Designing a minibinder against a YdeI/OmpD-associated protein

The surface covered by the binder was a helical patch of greasy and polar side chains, bordered by strands and loops with several charged residues. It belonged to an Actinomycetes protein of the bacteriocin-protection, YdeI/OmpD-associated family, of which this sequence may be one domain.

Target: MTDVSTPDVGTFAPRTTADWRDWLARNGRSEKEIWLIIHHKDSGTPSPRYHEAIEQALCFGWIDGLHRKHDADSSRLRFTPATRAARGAG

The 85-residue starting binder faced this surface mainly with its third and fourth helices.

Starting binder: NYLKILEEIKEYVRKNAKSSEGVKKSAKEIKKIFQKYFPGFNDSKLDRFEEIINEEADEFDTEEEFKEIGRSMIRIFEHFVLLQQ

All structures and binding outcomes here were computed, not measured. Each mutant was made from the best design so far and compared with it.

Mutant 1. E56Q replaced a glutamate on the binder's third helix that lay against target Tyr50 and His51, hydrogen bonding to both backbones and to the histidine. The mutant's predicted binding fell far short of the starting design's, and it was dropped. No reliable placement on the target emerged. Glutamine is similar in size but neutral, so those hydrogen bonds probably depended on a charged acceptor.

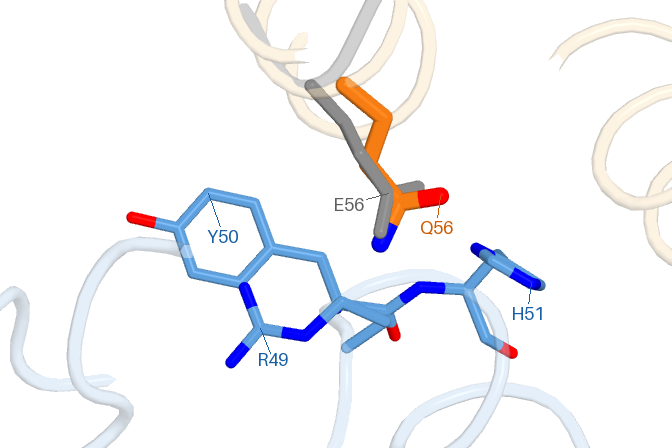
E56Q, overlaid on the earlier pose, beside target Arg49, Tyr50 and His51, with the old side chain gray, the new one orange and target residues blue. Only one of the repeated predictions is pictured each time, with dashes for its possible hydrogen bonds; only those that persist from model to model count as bonds in the text.

Mutant 2. I52V, E59H and I69W came together. Binder Ile52 had nestled among target Tyr50, Ile54, His67 and Leu77; binder Glu59 had contacted target His40 and Lys41 and paired with Arg49; binder Ile69 had grazed target His51. The replacements were predicted to render the binder less potent and were discarded. The pose was uncertain. A less filled pocket, a lost salt bridge or a bulky tryptophan could each have contributed.

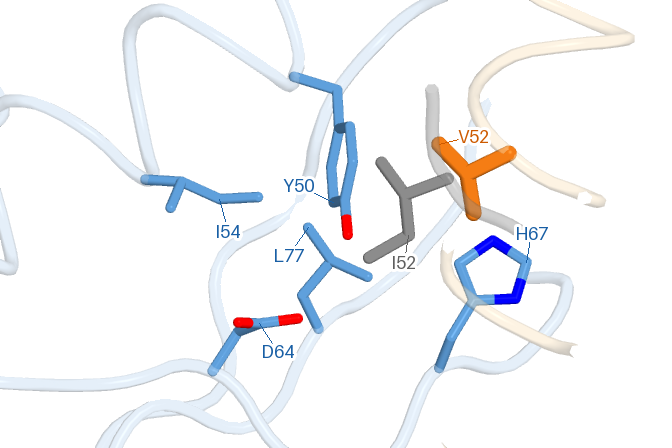
I52V among target Tyr50, Ile54, His67 and Leu77.

Mutant 3. K45Y and F80D replaced a third-helix lysine resting on target Ile63 and a fourth-helix phenylalanine resting on target Leu58. Once they were made, the modelled interaction was severely undermined, so neither was kept. No dependable pose was found. Putting a carboxylate against leucine plausibly cost the water around the charge with nothing in return, although the tyrosine's share could not be separated.

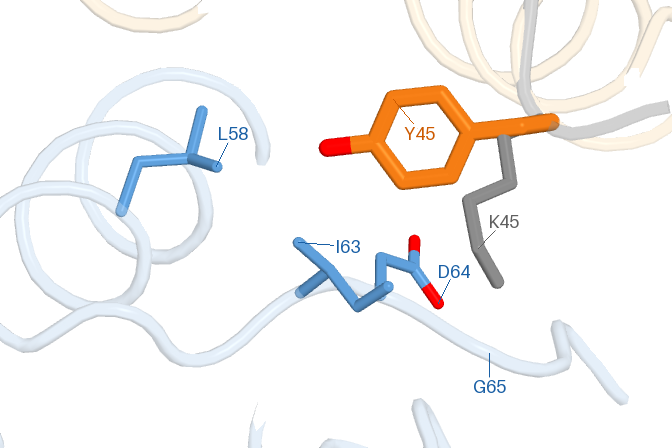
K45Y, overlaid on the earlier pose, near target Leu58 and Ile63.

Mutant 4. H79K changed a fourth-helix histidine that touched target Leu58 and Cys59. My reading was a probable gain in predicted affinity, and this became the best design so far. Lysine kept both neighbors, while binder Glu55 lost its packing against target Tyr50, so the contacts did not explain the gain. A flexible, positive side chain may have suited the nearby negative charge of target Glu55.

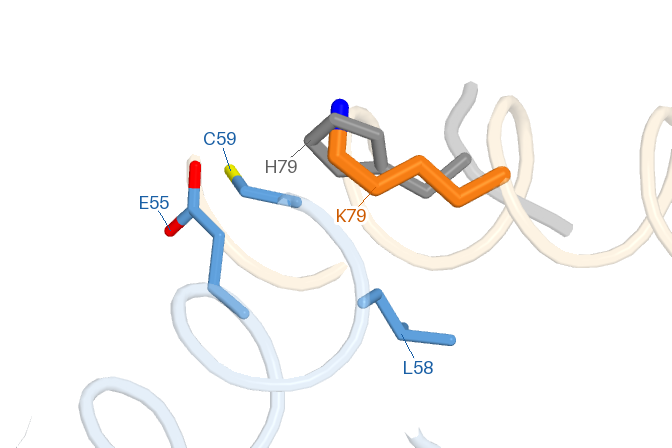
H79K beside target Glu55, Leu58 and Cys59.

Mutant 5. I76L rearranged a fourth-helix side chain that sat against target Ile54, Glu55 and Leu58. The predicted outcome was a large loss of affinity, and isoleucine stayed. Leucine reached only Leu58, the binder shifted, and its third helix lost contacts with target Ser75 and Lys41. The two residues are equally large and similarly greasy, so the position of the branch probably mattered.

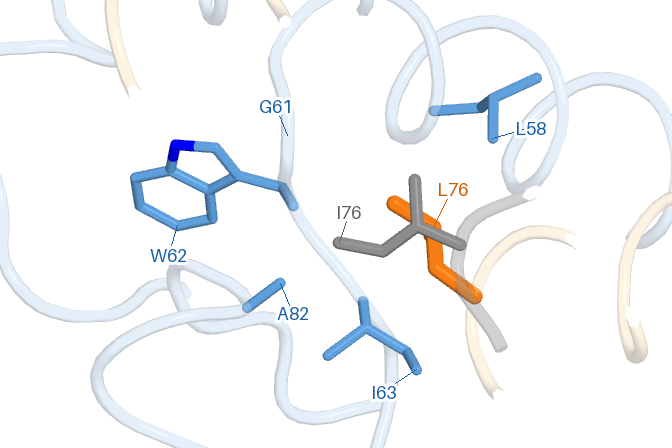
I76L, with the old binder overlaid on the new pose, near target Leu58, Trp62 and Ile63.

Mutant 6. E59S, E65Y and E68Y removed three binder glutamates. The first had contacted target His40 and Lys41 and formed a salt bridge with Arg49, the second had paired with Lys41, and the third had brushed His51. With these replacements, the binder was expected to bind far less avidly, and they were rejected. It had no convincing pose, perhaps because this positive edge of the target had lost its acidic partners.

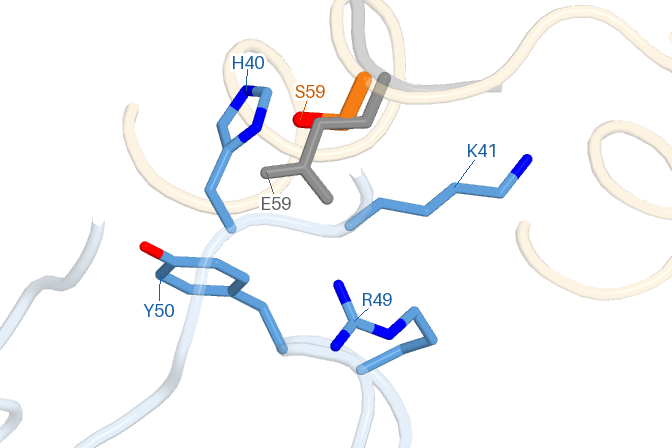
E59S, overlaid on the earlier pose, near target His40, Lys41 and Arg49.

Mutant 7. I76K returned to the binder isoleucine lying against target Ile54, Glu55 and Leu58. The mutant's computed binding lagged far behind the best design so far, and it was set aside. No trustworthy pose resulted. Lysine would have brought a charge between greasy residues and, like leucine, lacked the branch near the backbone that seemed to fit here.

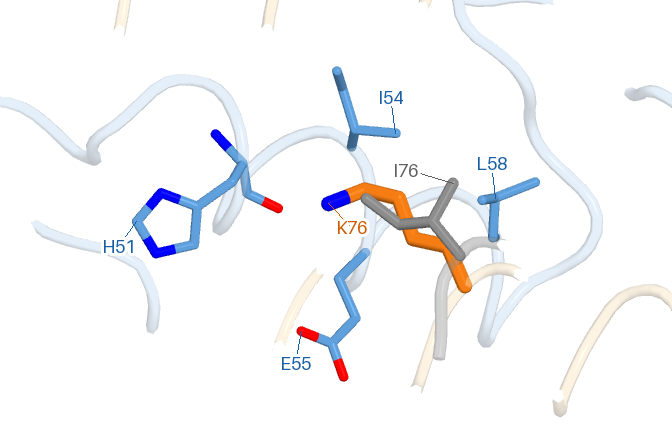
I76K, overlaid on the earlier pose, near target Ile54, Glu55 and Leu58.

Mutant 8. K45F and F60Y altered the binder lysine on target Ile63 and a binder loop phenylalanine against target Lys41 and Arg49. The pair was predicted to make the binder more potent, and both were carried forward. Each new residue kept the old partners. Binder Phe49 gained contact with target Ile54, while binder Glu55 traded three hydrogen bonds for packing on target His67. Phenylalanine may have suited greasy Ile63 better than lysine, but neither replacement was tested alone.

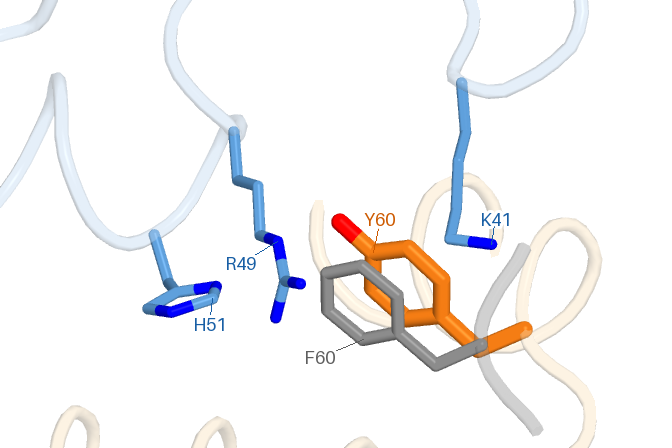
F60Y beside target Lys41, Arg49 and His51.

Mutant 9. K10E, R48F and I69L were combined. Binder Lys10, on the first helix, had no lasting target contact. Binder Arg48 had lain along target Asp64, Gly65 and Leu66, pairing with Asp64 but sitting near the like charge of Arg78. Binder Ile69 had grazed target His51. Once these were made, the predicted interaction was strengthened, and all three were kept. Binder Phe48 retained arginine's three packing partners and added target Ile54, His67 and Leu77. Binder Leu69 settled on His51, Phe45 reached Ile54, and Glu10 stayed clear of the target. Wider greasy packing and relief of repulsion may have outweighed the lost salt bridge, though the credit could not be divided.

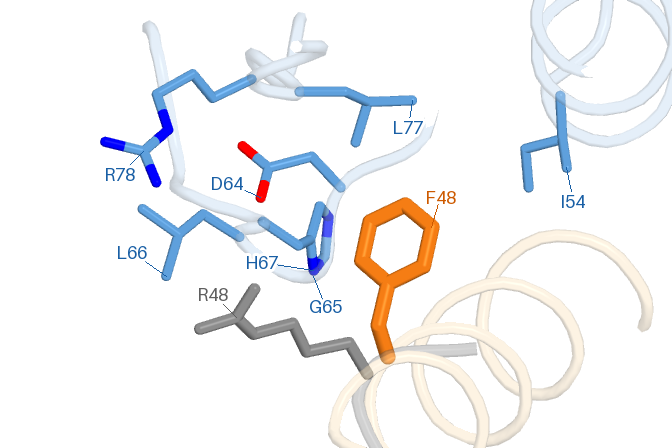
R48F among target Ile54, Asp64, Leu66, His67, Leu77 and Arg78.

Mutant 10. F45L and L69F exchanged residue types at two binder positions, the first touching target Ile54 and Ile63 and the second target His51. I read the prediction as a probable large loss of affinity, and neither was retained. Binder Leu45 reached only Ile63, Phe69 stayed on His51, and binder Lys79 lost a salt bridge it had by then formed with target Glu55. Despite some contacts gained elsewhere, leucine may have been too short or the ring at 69 too bulky.

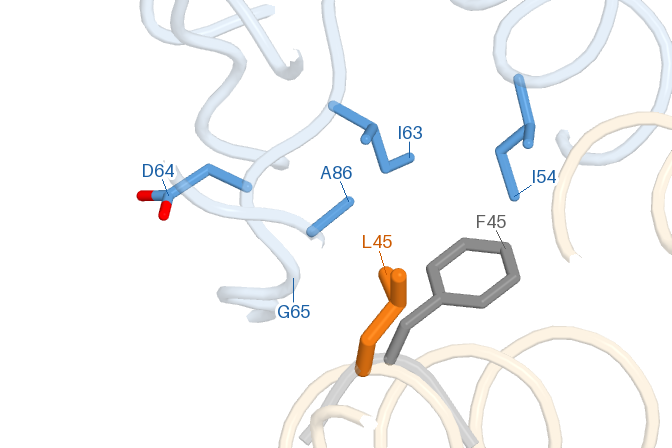
F45L near target Ile54 and Ile63.

Mutant 11. Y2K, F49L and L83R changed binder Tyr2, which had no steady target contact, Phe49, which skimmed target Ile54, and Leu83, whose backbone hydrogen bonded to target Arg84. The prediction was a loss of affinity, so the mutant was dropped. Binder Leu49 packed against Ile54 and Arg83 bonded to the backbone of target Leu58, but hydrogen bonds to target His67 and His51 disappeared elsewhere. Those losses may have mattered, though their cause was unclear.

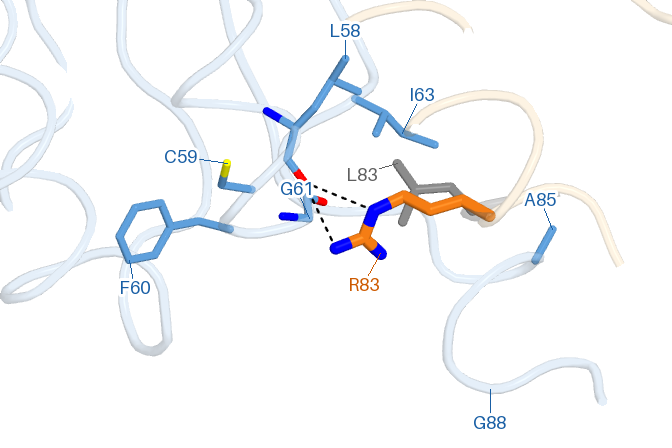
L83R near target Leu58, Cys59 and Gly61.

Mutant 12. E56S and Q85D replaced the binder glutamate on target Tyr50 and His51 and the terminal glutamine, whose backbone bonded to target Arg84. With both, the binder was modelled as binding much less avidly, and they were discarded. Binder Ser56 scarcely reached Tyr50, and Asp85 only brushed target Arg87. Serine lacks both the reach and the charge of glutamate, so losing the bonds to His51 was a likely cause, in keeping with E56Q.

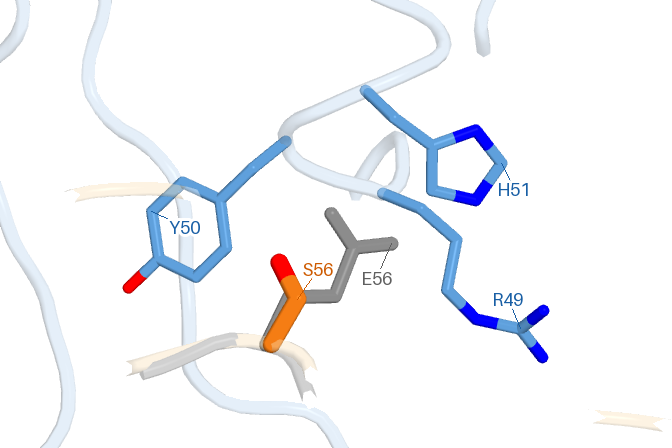
E56S beside target Arg49, Tyr50 and His51.

Mutant 13. I52Y, E56V and L82D altered binder Ile52, among target Tyr50, Ile54, His67 and Leu77; binder Glu56, bonded to target His51; and binder Leu82, which grazed target Arg84. The mutant's predicted binding was far poorer than that of the best design so far, which stayed in place. The binder took a different pose, its Tyr52 leaving His67 and Leu77 and bonding to His51, its Val56 merely resting on His51, and its Asp82 holding no contact. Tyrosine may have overfilled the pocket, and valine could not replace the glutamate's hydrogen bonds.

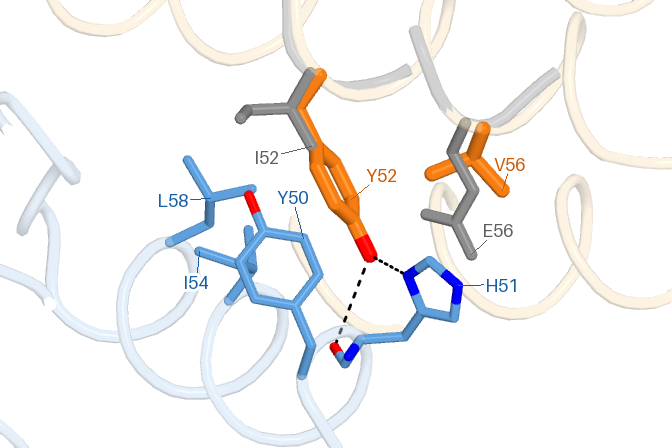
I52Y and E56V, with the old binder overlaid on the new pose, near target Tyr50, His51 and Ile54.

Mutant 14. L83R was tried alone, at the fourth-helix position whose backbone bonded to target Arg84. It was predicted to leave the binder about equally potent and was not adopted. Arginine lay against target Gly61, and a few contacts changed elsewhere. This peripheral position seemed tolerant, suggesting that the loss in mutant 11 involved Y2K, F49L or the combination.

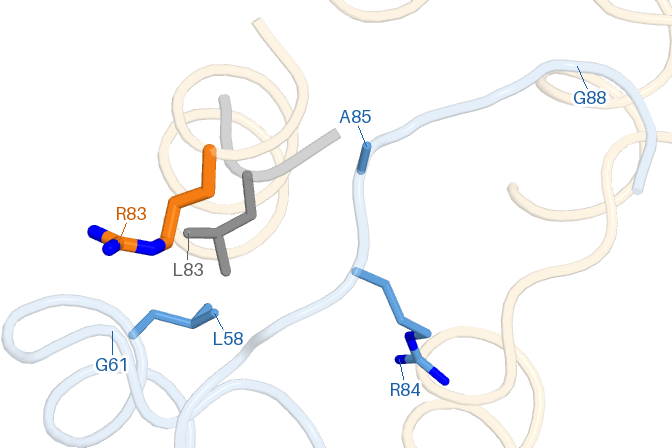
L83R near target Leu58, Gly61 and Arg84.

Mutant 15. E56K and K79H reversed the binder's charge at target Tyr50 and His51 and restored histidine where lysine had touched target Leu58 and Cys59 and paired with Glu55. Once they were made, the computed interaction was greatly weakened, and both were rejected. No credible pose remained. Lysine cannot accept hydrogen bonds as glutamate does, and the second replacement undid an earlier predicted gain, so both probably contributed.

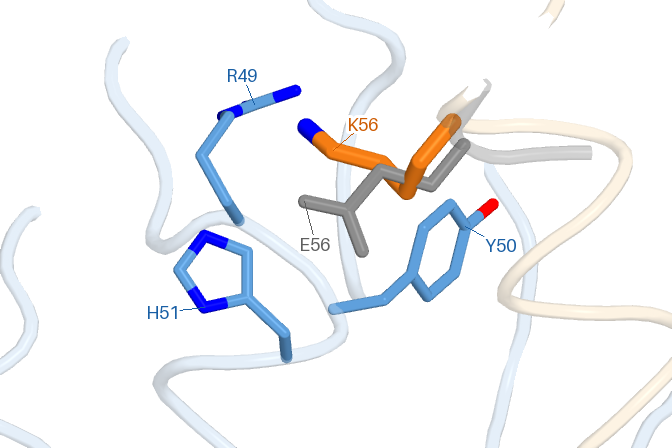
E56K, overlaid on the earlier pose, beside target Arg49, Tyr50 and His51.

Mutant 16. S72Y, F80W and Q85E changed binder Ser72, hydrogen bonded to target His51; Phe80, now resting on target Ile63; and Gln85, bonded through its backbone to target Arg84. My reading was a probable steep fall in predicted affinity, and none was kept. Binder Tyr72 touched His51 without the hydrogen bond, Trp80 lay on target Leu58, and Glu85 had no stable partner. Binder Arg75 and Ile76 each lost a contact, suggesting that the larger rings disturbed the fourth helix's fit.

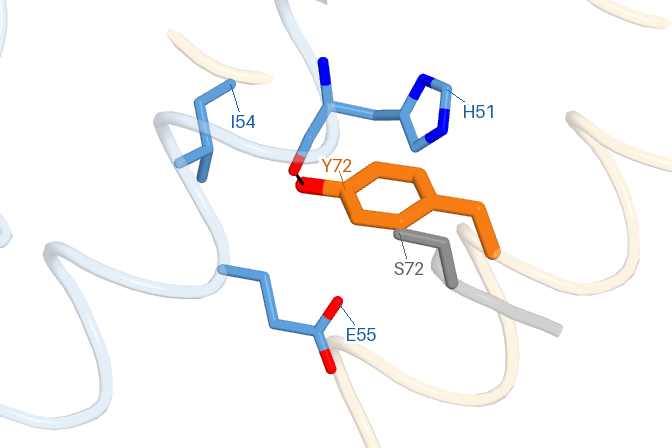
S72Y near target His51, Ile54 and Glu55.

Mutant 17. E56R, R75M and L82Y replaced the binder's glutamate at target Tyr50 and His51, its arginine paired with target Glu55, and its leucine brushing target Arg84. The predicted outcome was a large drop in affinity, and the mutant was abandoned. Its placement was unresolved. Arginine would have offered donors where acceptors seemed needed, and methionine could not form the salt bridge, but their effects were inseparable.

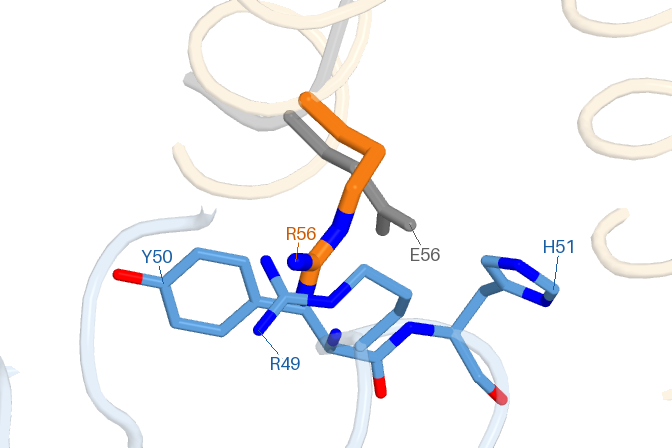
E56R, overlaid on the earlier pose, beside target Arg49, Tyr50 and His51.

Mutant 18. F48W, F49L and Q85L changed binder Phe48, lodged among target Ile54, Asp64 to His67 and Leu77; Phe49, skimming target Ile54; and Gln85, whose backbone bonded to target Arg84. With these, the binder was expected to bind far less avidly, and they were not kept. Binder Trp48 left Asp64 but reached target Phe79 and bonded to the Gly65 backbone. Binder Leu49 still only skimmed Ile54, and Leu85 had no steady contact. Hydrogen bonds to target His40 and His51 vanished, perhaps through crowding, but the contacts did not clearly explain so large a loss.

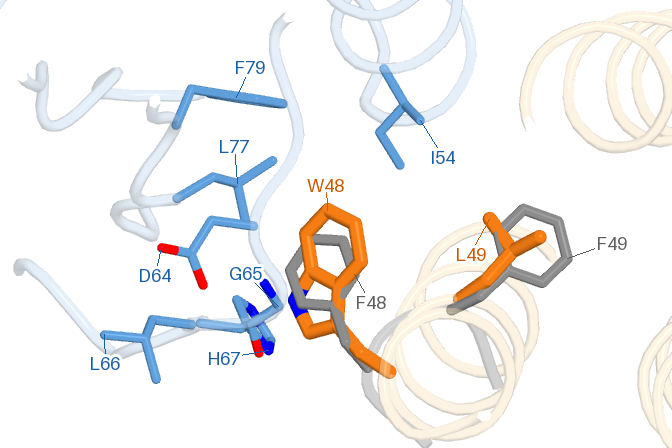
F48W and F49L near target Ile54, Gly65, His67, Leu77 and Phe79.

The best design overall was mutant 9, carrying K10E, K45F, R48F, F60Y, I69L and H79K. It was predicted to bind far better than the starting design, with a confidently modelled interface.

Final binder: NYLKILEEIEEYVRKNAKSSEGVKKSAKEIKKIFQKYFPGFNDSFLDFFEEIINEEADEYDTEEEFKELGRSMIRIFEKFVLLQQ

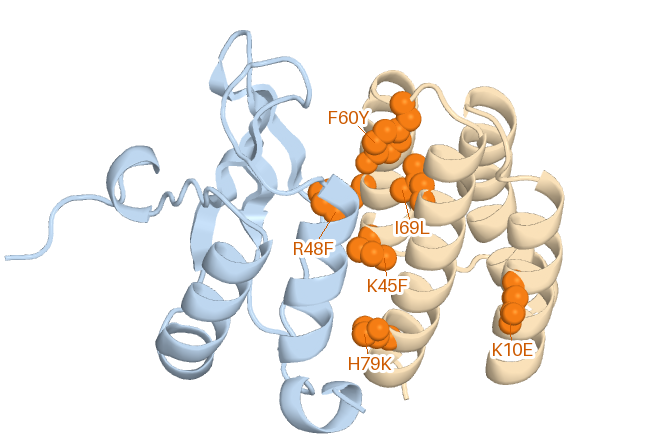
The final complex, with the target pale blue, the binder pale orange and side chains that differ from the start as orange spheres.

The predictions favored closely fitted greasy side chains over target Ile54, Leu58, Ile63 and Leu77: phenylalanines at binder positions 45, 48 and 80, and isoleucines at 52 and 76. Around them, they favored binder Glu56 bonding to target His51, with Ser72 and Leu69 alongside; binder Glu59 facing target Lys41 and Arg49; and binder Arg75 and Lys79 facing target Glu55. Single replacements supported Glu56, Ile76 and Lys79, whereas the other preferences were inferred from combined replacements. Binder position 83 tolerated arginine.

The predictions argued against removing the acid at 56, putting charges on the greasy patch, or crowding positions 48, 52, 69 and 72 with larger rings. They also favored treating even conservative replacements with caution, since glutamine at 56 and leucine at 76 each brought a large computed loss.